Engineer: The target is the low molecular weight protein-tyrosine-phosphatase YwlE from Desulfallaceae.

Target sequence: MAKKKILFVCTGNTCRSPMAEELARRALTELYPEYRDIEFASAGLAALSNGGASCQAVCVLKEMGLDLSRHKSARVGPEDIESAVLVLTMTRAHRDHLKRLMPGDANKIFTLAEYAGSGKDIPDPFGAGLAVYRSVAEELDKLSRAMLRRFIQGLSLT

Starting binder: QPVEFLTEEEVREYWRMKMEIVELAKELGLEEEMHEFFENPSSDELRRFRRFLRRLRRLARRQ

Analyst: Every structure and binding effect here is inferred by computation, and none is measured.

Engineer: Binder E8, in the first helix, forms a salt bridge with target R75. Would E8Y be a gain or a loss for binding?

Analyst: Neither one, by prediction, so the starting binder remains our reference. Tyrosine only grazes R75, but new contacts elsewhere, including binder V11 against R75, may offset the lost bridge.

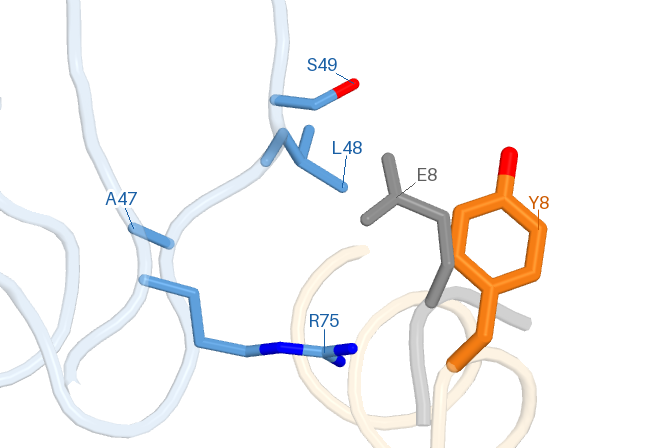
E8Y is shown with the old side chain gray, the new one orange, and target A47, L48, S49 and R75 blue. Dashes in these pictures mark polar contacts in a single prediction; the discussion ignores those that don't recur across predictions.

Engineer: Binder F38, in the second helix, has no steady target contact. How does F38W alter recognition?

Analyst: Predicted recognition is unchanged. The larger ring only brushes target D124, apparently adding little useful surface.

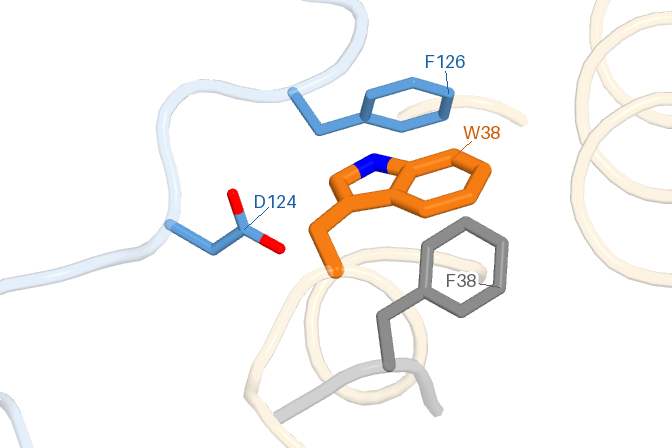
F38W is shown near target D124 and F126, with the old binder laid onto the new pose.

Engineer: Binder V11, in the first helix, rests against target A46, A47 and L48. Would V11D bind any differently from the reference?

Analyst: Yes, more weakly in the model, and the binder can no longer be placed reliably. Burying a charge against this nonpolar loop is probably costly.

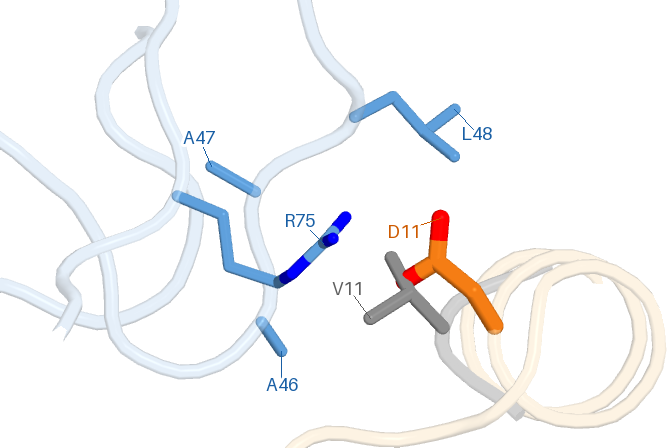
V11D is laid onto the earlier pose, beside target A46, A47, L48 and R75.

Engineer: Binder E39, in the second helix, has no lasting partner on the target. Is E39A a gain or a loss?

Analyst: A predicted gain, and it becomes the reference. Alanine lightly touches target P123, and binder P41 picks up target T91. Removing an acid near target D124 may ease repulsion.

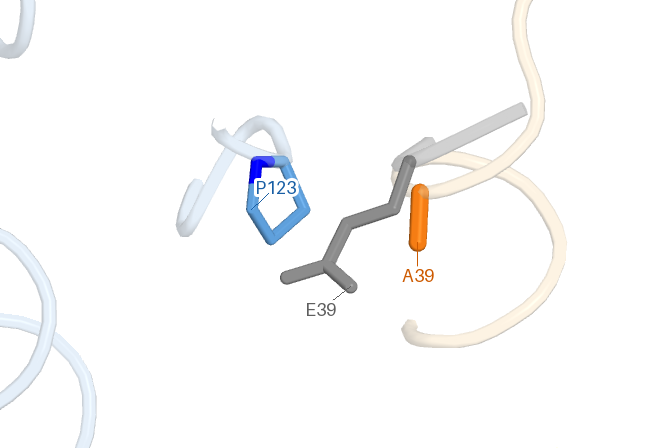
E39A is shown near target P123, with the old binder laid onto the new pose.

Engineer: Binder Y14, in the first helix, lies against target T11 and A46. What does Y14N do to recognition?

Analyst: Modelled recognition worsens. Asparagine hardly reaches A46, and despite new contacts elsewhere, binder K18 loses its salt bridge to target D124. The ring likely fills space that a short amide cannot.

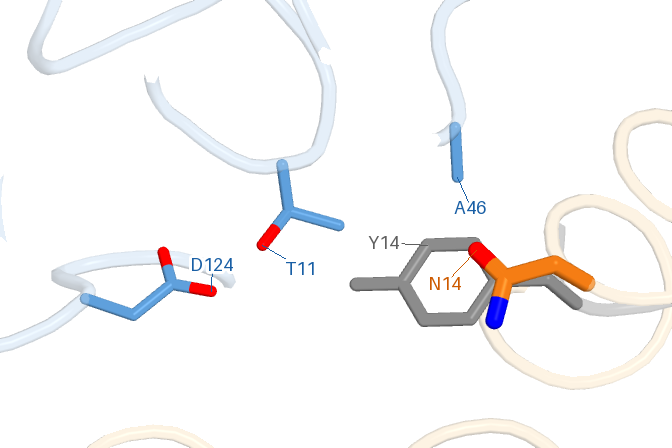
Y14N is shown with target T11, A46 and D124.

Engineer: Binder K18, also in the first helix, pairs with target D124 and leans on target F126. Would K18R bind any differently?

Analyst: Yes, it is expected to bind more weakly. Arginine keeps both interactions, so the contacts don't explain the drop.

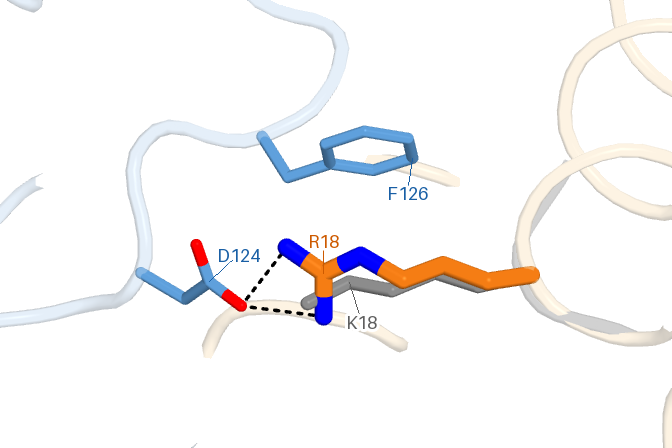
K18R is shown with target D124 and F126.

Engineer: Binder S43, in a loop, just grazes target R100. Would S43D be a gain or a loss?

Analyst: Neither, as computed. Aspartate forms a salt bridge with R100, but that may only repay the cost of taking water away from the two charges.

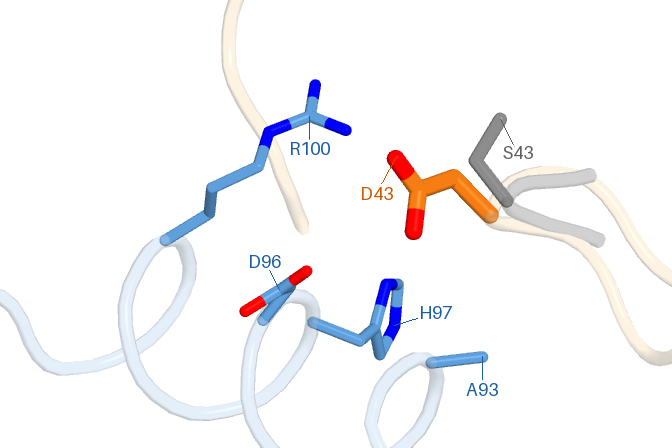
S43D is shown with target A93, D96, H97 and R100.

Engineer: Binder E45, in the third helix, makes no stable target contact. How does E45I alter recognition?

Analyst: Predicted recognition improves, making E39A+E45I the reference. Isoleucine scarcely touches target T11, so direct contact explains little. Shedding a charge near the interface may help.

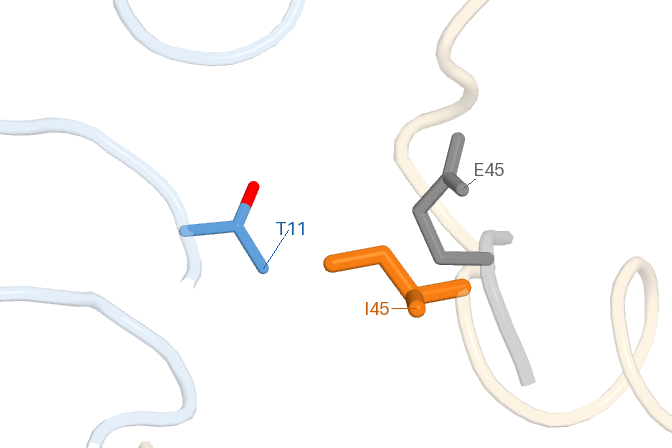
E45I is shown with target T11.

Engineer: In this reference, binder F38 sits against target F126. Would F38V bind any differently?

Analyst: No, essentially no differently in the model. Valine meets target D124 instead. Binder V11 gains target A47 and binder H35 hydrogen-bonds to the backbone of target G127, while binder E8 loses its salt bridge. These changes may cancel out.

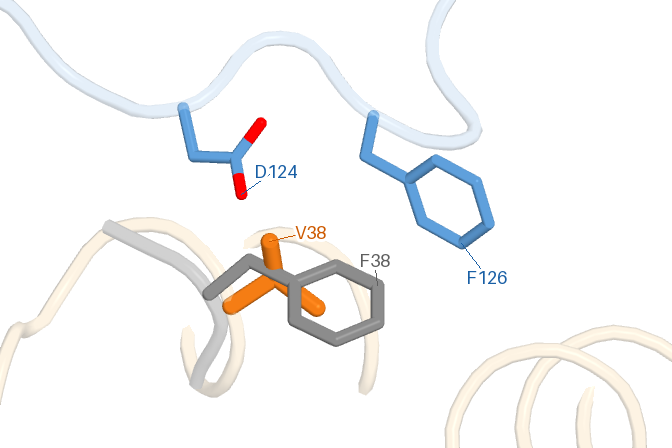
F38V is shown with target D124 and F126.

Engineer: Binder E4, in the opening loop, only brushes target L101. Is E4D a gain or a loss?

Analyst: Neither is predicted. The shorter acid touches L101 just as lightly, which suggests little depends on this side chain.

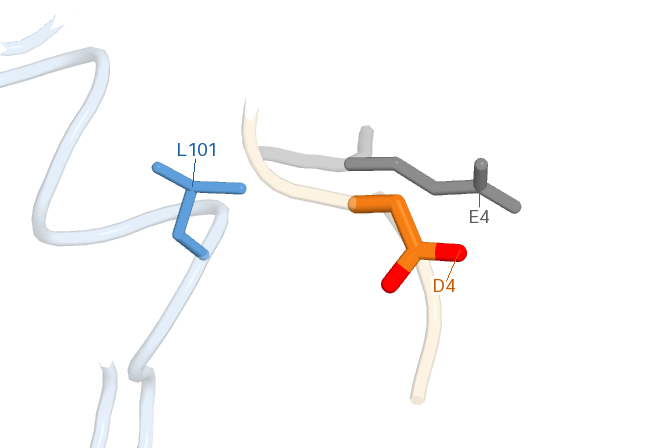
E4D is shown with target L101.

Engineer: Binder K18 still engages target D124 and F126. How does K18I change recognition?

Analyst: Computed recognition worsens greatly. The binder takes a different pose, with isoleucine in faint contact with target L45 and R75. A branched, uncharged side chain cannot form the salt bridge, which probably helps orient this reference.

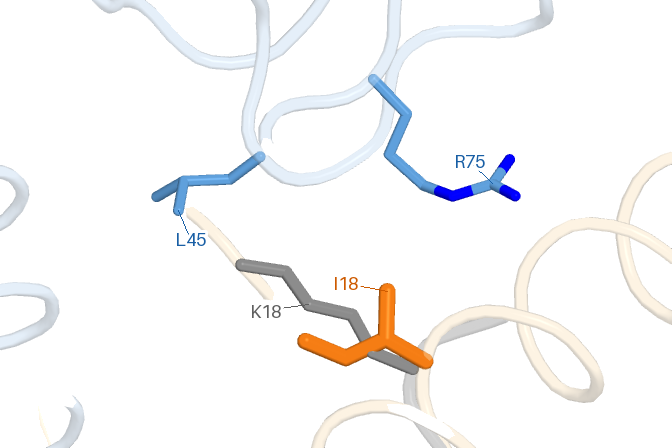
K18I is shown near target L45 and R75, with the old binder laid onto the new pose.

Engineer: Back to binder F38, against target F126. Would F38H bind any differently from the reference?

Analyst: Yes, far more weakly, by prediction. Histidine contacts and hydrogen-bonds to target D124, and the pose shifts. Binder N40 gains target A93 and H94, but binder L6 leaves target A46 and binder P41 leaves target T91 and A93. The polar ring may draw the binder out of a better fit.

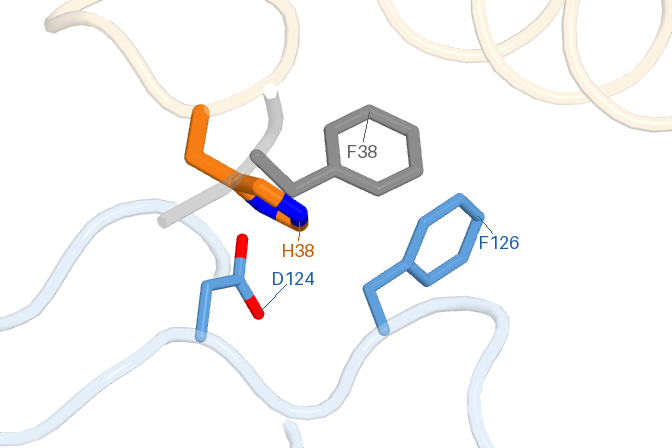
F38H is shown with target D124 and F126.

Engineer: Binder P41, in the loop after the second helix, touches target T91 and A93. Would P41F be a gain or a loss?

Analyst: A modelled gain, so the reference becomes E39A+P41F+E45I. Phenylalanine reaches target T11, L45, A93, H94 and H97, likely filling a hollow that proline cannot. Binder A39 also gains a backbone-to-backbone hydrogen bond with target D124, though binder W15 loses target G12.

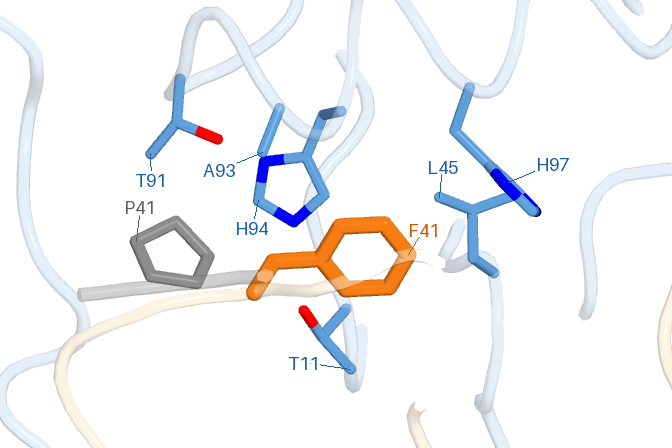
P41F is shown with target T11, L45, T91, A93, H94 and H97.

Engineer: Binder E4 remains in slight contact with target L101. How does E4R alter recognition?

Analyst: It is unchanged in the model. Arginine merely skims target H97 and L101, so this position seems too peripheral for its charge to matter.

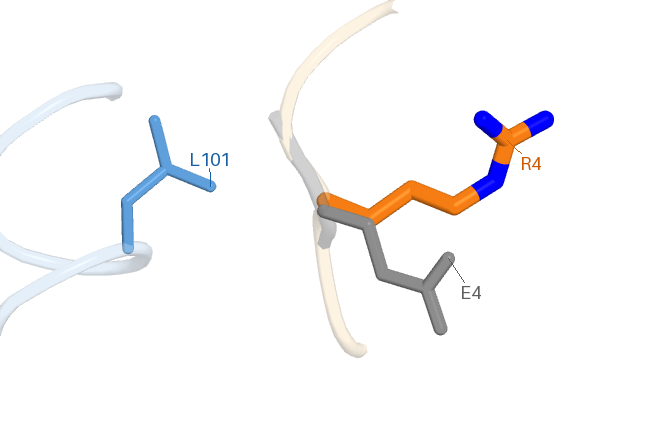
E4R is shown with target L101.

Engineer: Binder F38 still rests on target F126. Would F38Y bind any differently?

Analyst: Yes, weaker binding is predicted. Tyrosine lies on target D124 instead, and binder A39 loses its backbone bond there. Binder H35 loses target A128, while binder W15 trades target T14 for G12 and F126. The added hydroxyl may disturb the fit along this target loop.

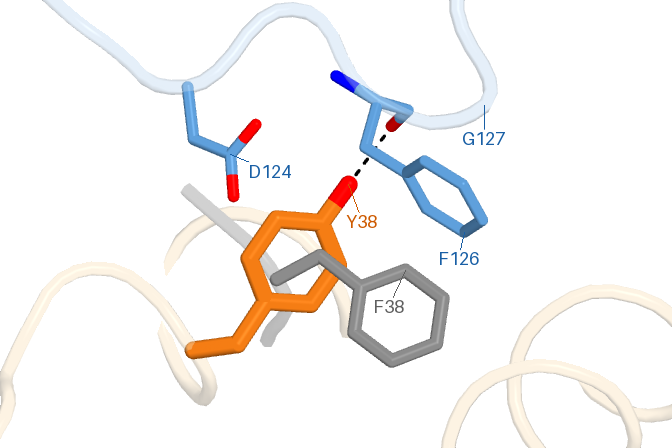
F38Y is shown with target D124, F126 and G127.

Engineer: Binder S43 now lies against target H97. Is S43A a gain or a loss?

Analyst: Neither one, as modelled. Alanine keeps that contact, so the serine hydroxyl appears dispensable.

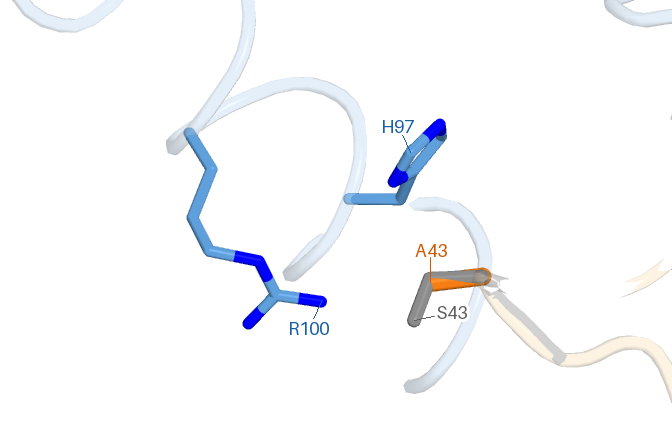
S43A is shown with target H97 and R100.

Engineer: Binder F41 nestles among target T11, L45, A93, H94 and H97. What does F41L do to recognition?

Analyst: Predicted recognition worsens sharply. Leucine only grazes T11 and A93. Binder W15 gains contacts, but the backbone hydrogen bonds from binder L6 to target R75 and binder A39 to target D124 disappear. The site seems to need a broad, flat ring as well as hydrophobicity.

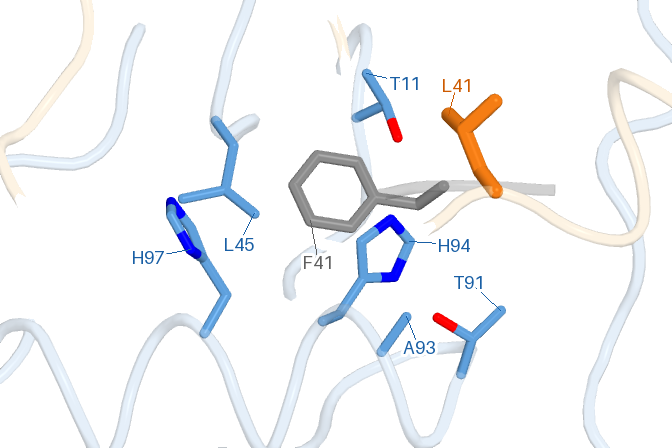
F41L is shown with target T11, L45, T91, A93, H94 and H97.

Engineer: In this reference, binder E8 hardly touches target R75. Would E8S bind any differently?

Analyst: No, computed binding is about the same. Serine and the backbone of binder T7 both hydrogen-bond to R75, and binder W15 gains target F126. The new bonds may simply replace bonds to water.

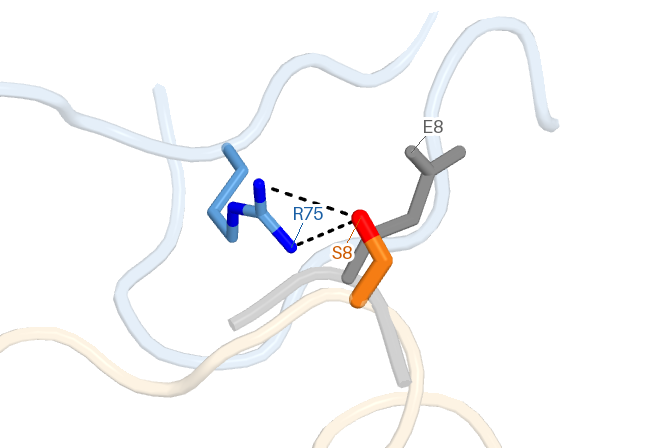
E8S is shown with target R75.

Engineer: Which design comes out best across these steps?

Analyst: E39A+P41F+E45I, which is predicted to bind far better than the start and has a confidently modelled interface.

Final binder: QPVEFLTEEEVREYWRMKMEIVELAKELGLEEEMHEFFANFSSDILRRFRRFLRRLRRLARRQ

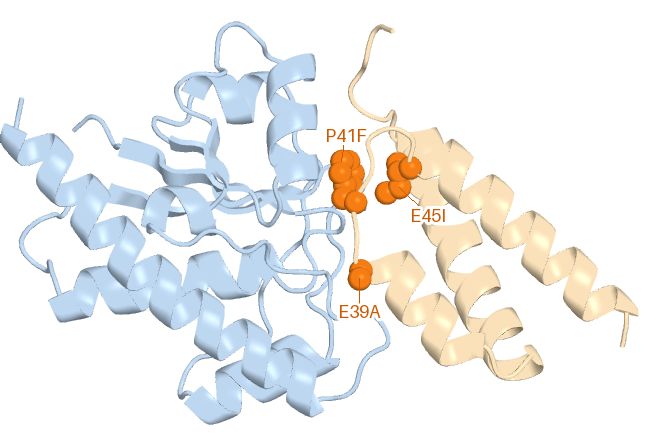
The final complex is shown with the target pale blue, the binder pale orange, and side chains that differ from the start as orange spheres.

Engineer: What does this target want from a binder?

Analyst: The predictions favor well-fitted nonpolar contact in several patches. Binder position 41 prefers phenylalanine, set among target T11, L45, A93, H94 and H97. The first helix covers target A46 to L48 and nearby T11 and T14 with a small hydrophobe, V11, and two aromatics, Y14 and W15. Binder K18, M19, V22 and F38 surround target F126, with binder H35 on target G127 and A128. Lysine is the best residue tried at 18, although the final model lacks its salt bridge.

In the opening loop, binder V3 and F5 share target L101, and binder L6 holds target A46 and R75, though no mutation tests them. Alanine at binder position 39 and isoleucine at 45 are favored over glutamate, while positions 4, 8 and 43 tolerate every replacement tried.

The predictions argue against aspartate at binder position 11, asparagine at 14, arginine or isoleucine at 18, and leucine at 41. Position 38 accepts tryptophan or valine in the designs where they appear, but the more polar rings of tyrosine and especially histidine are disfavored.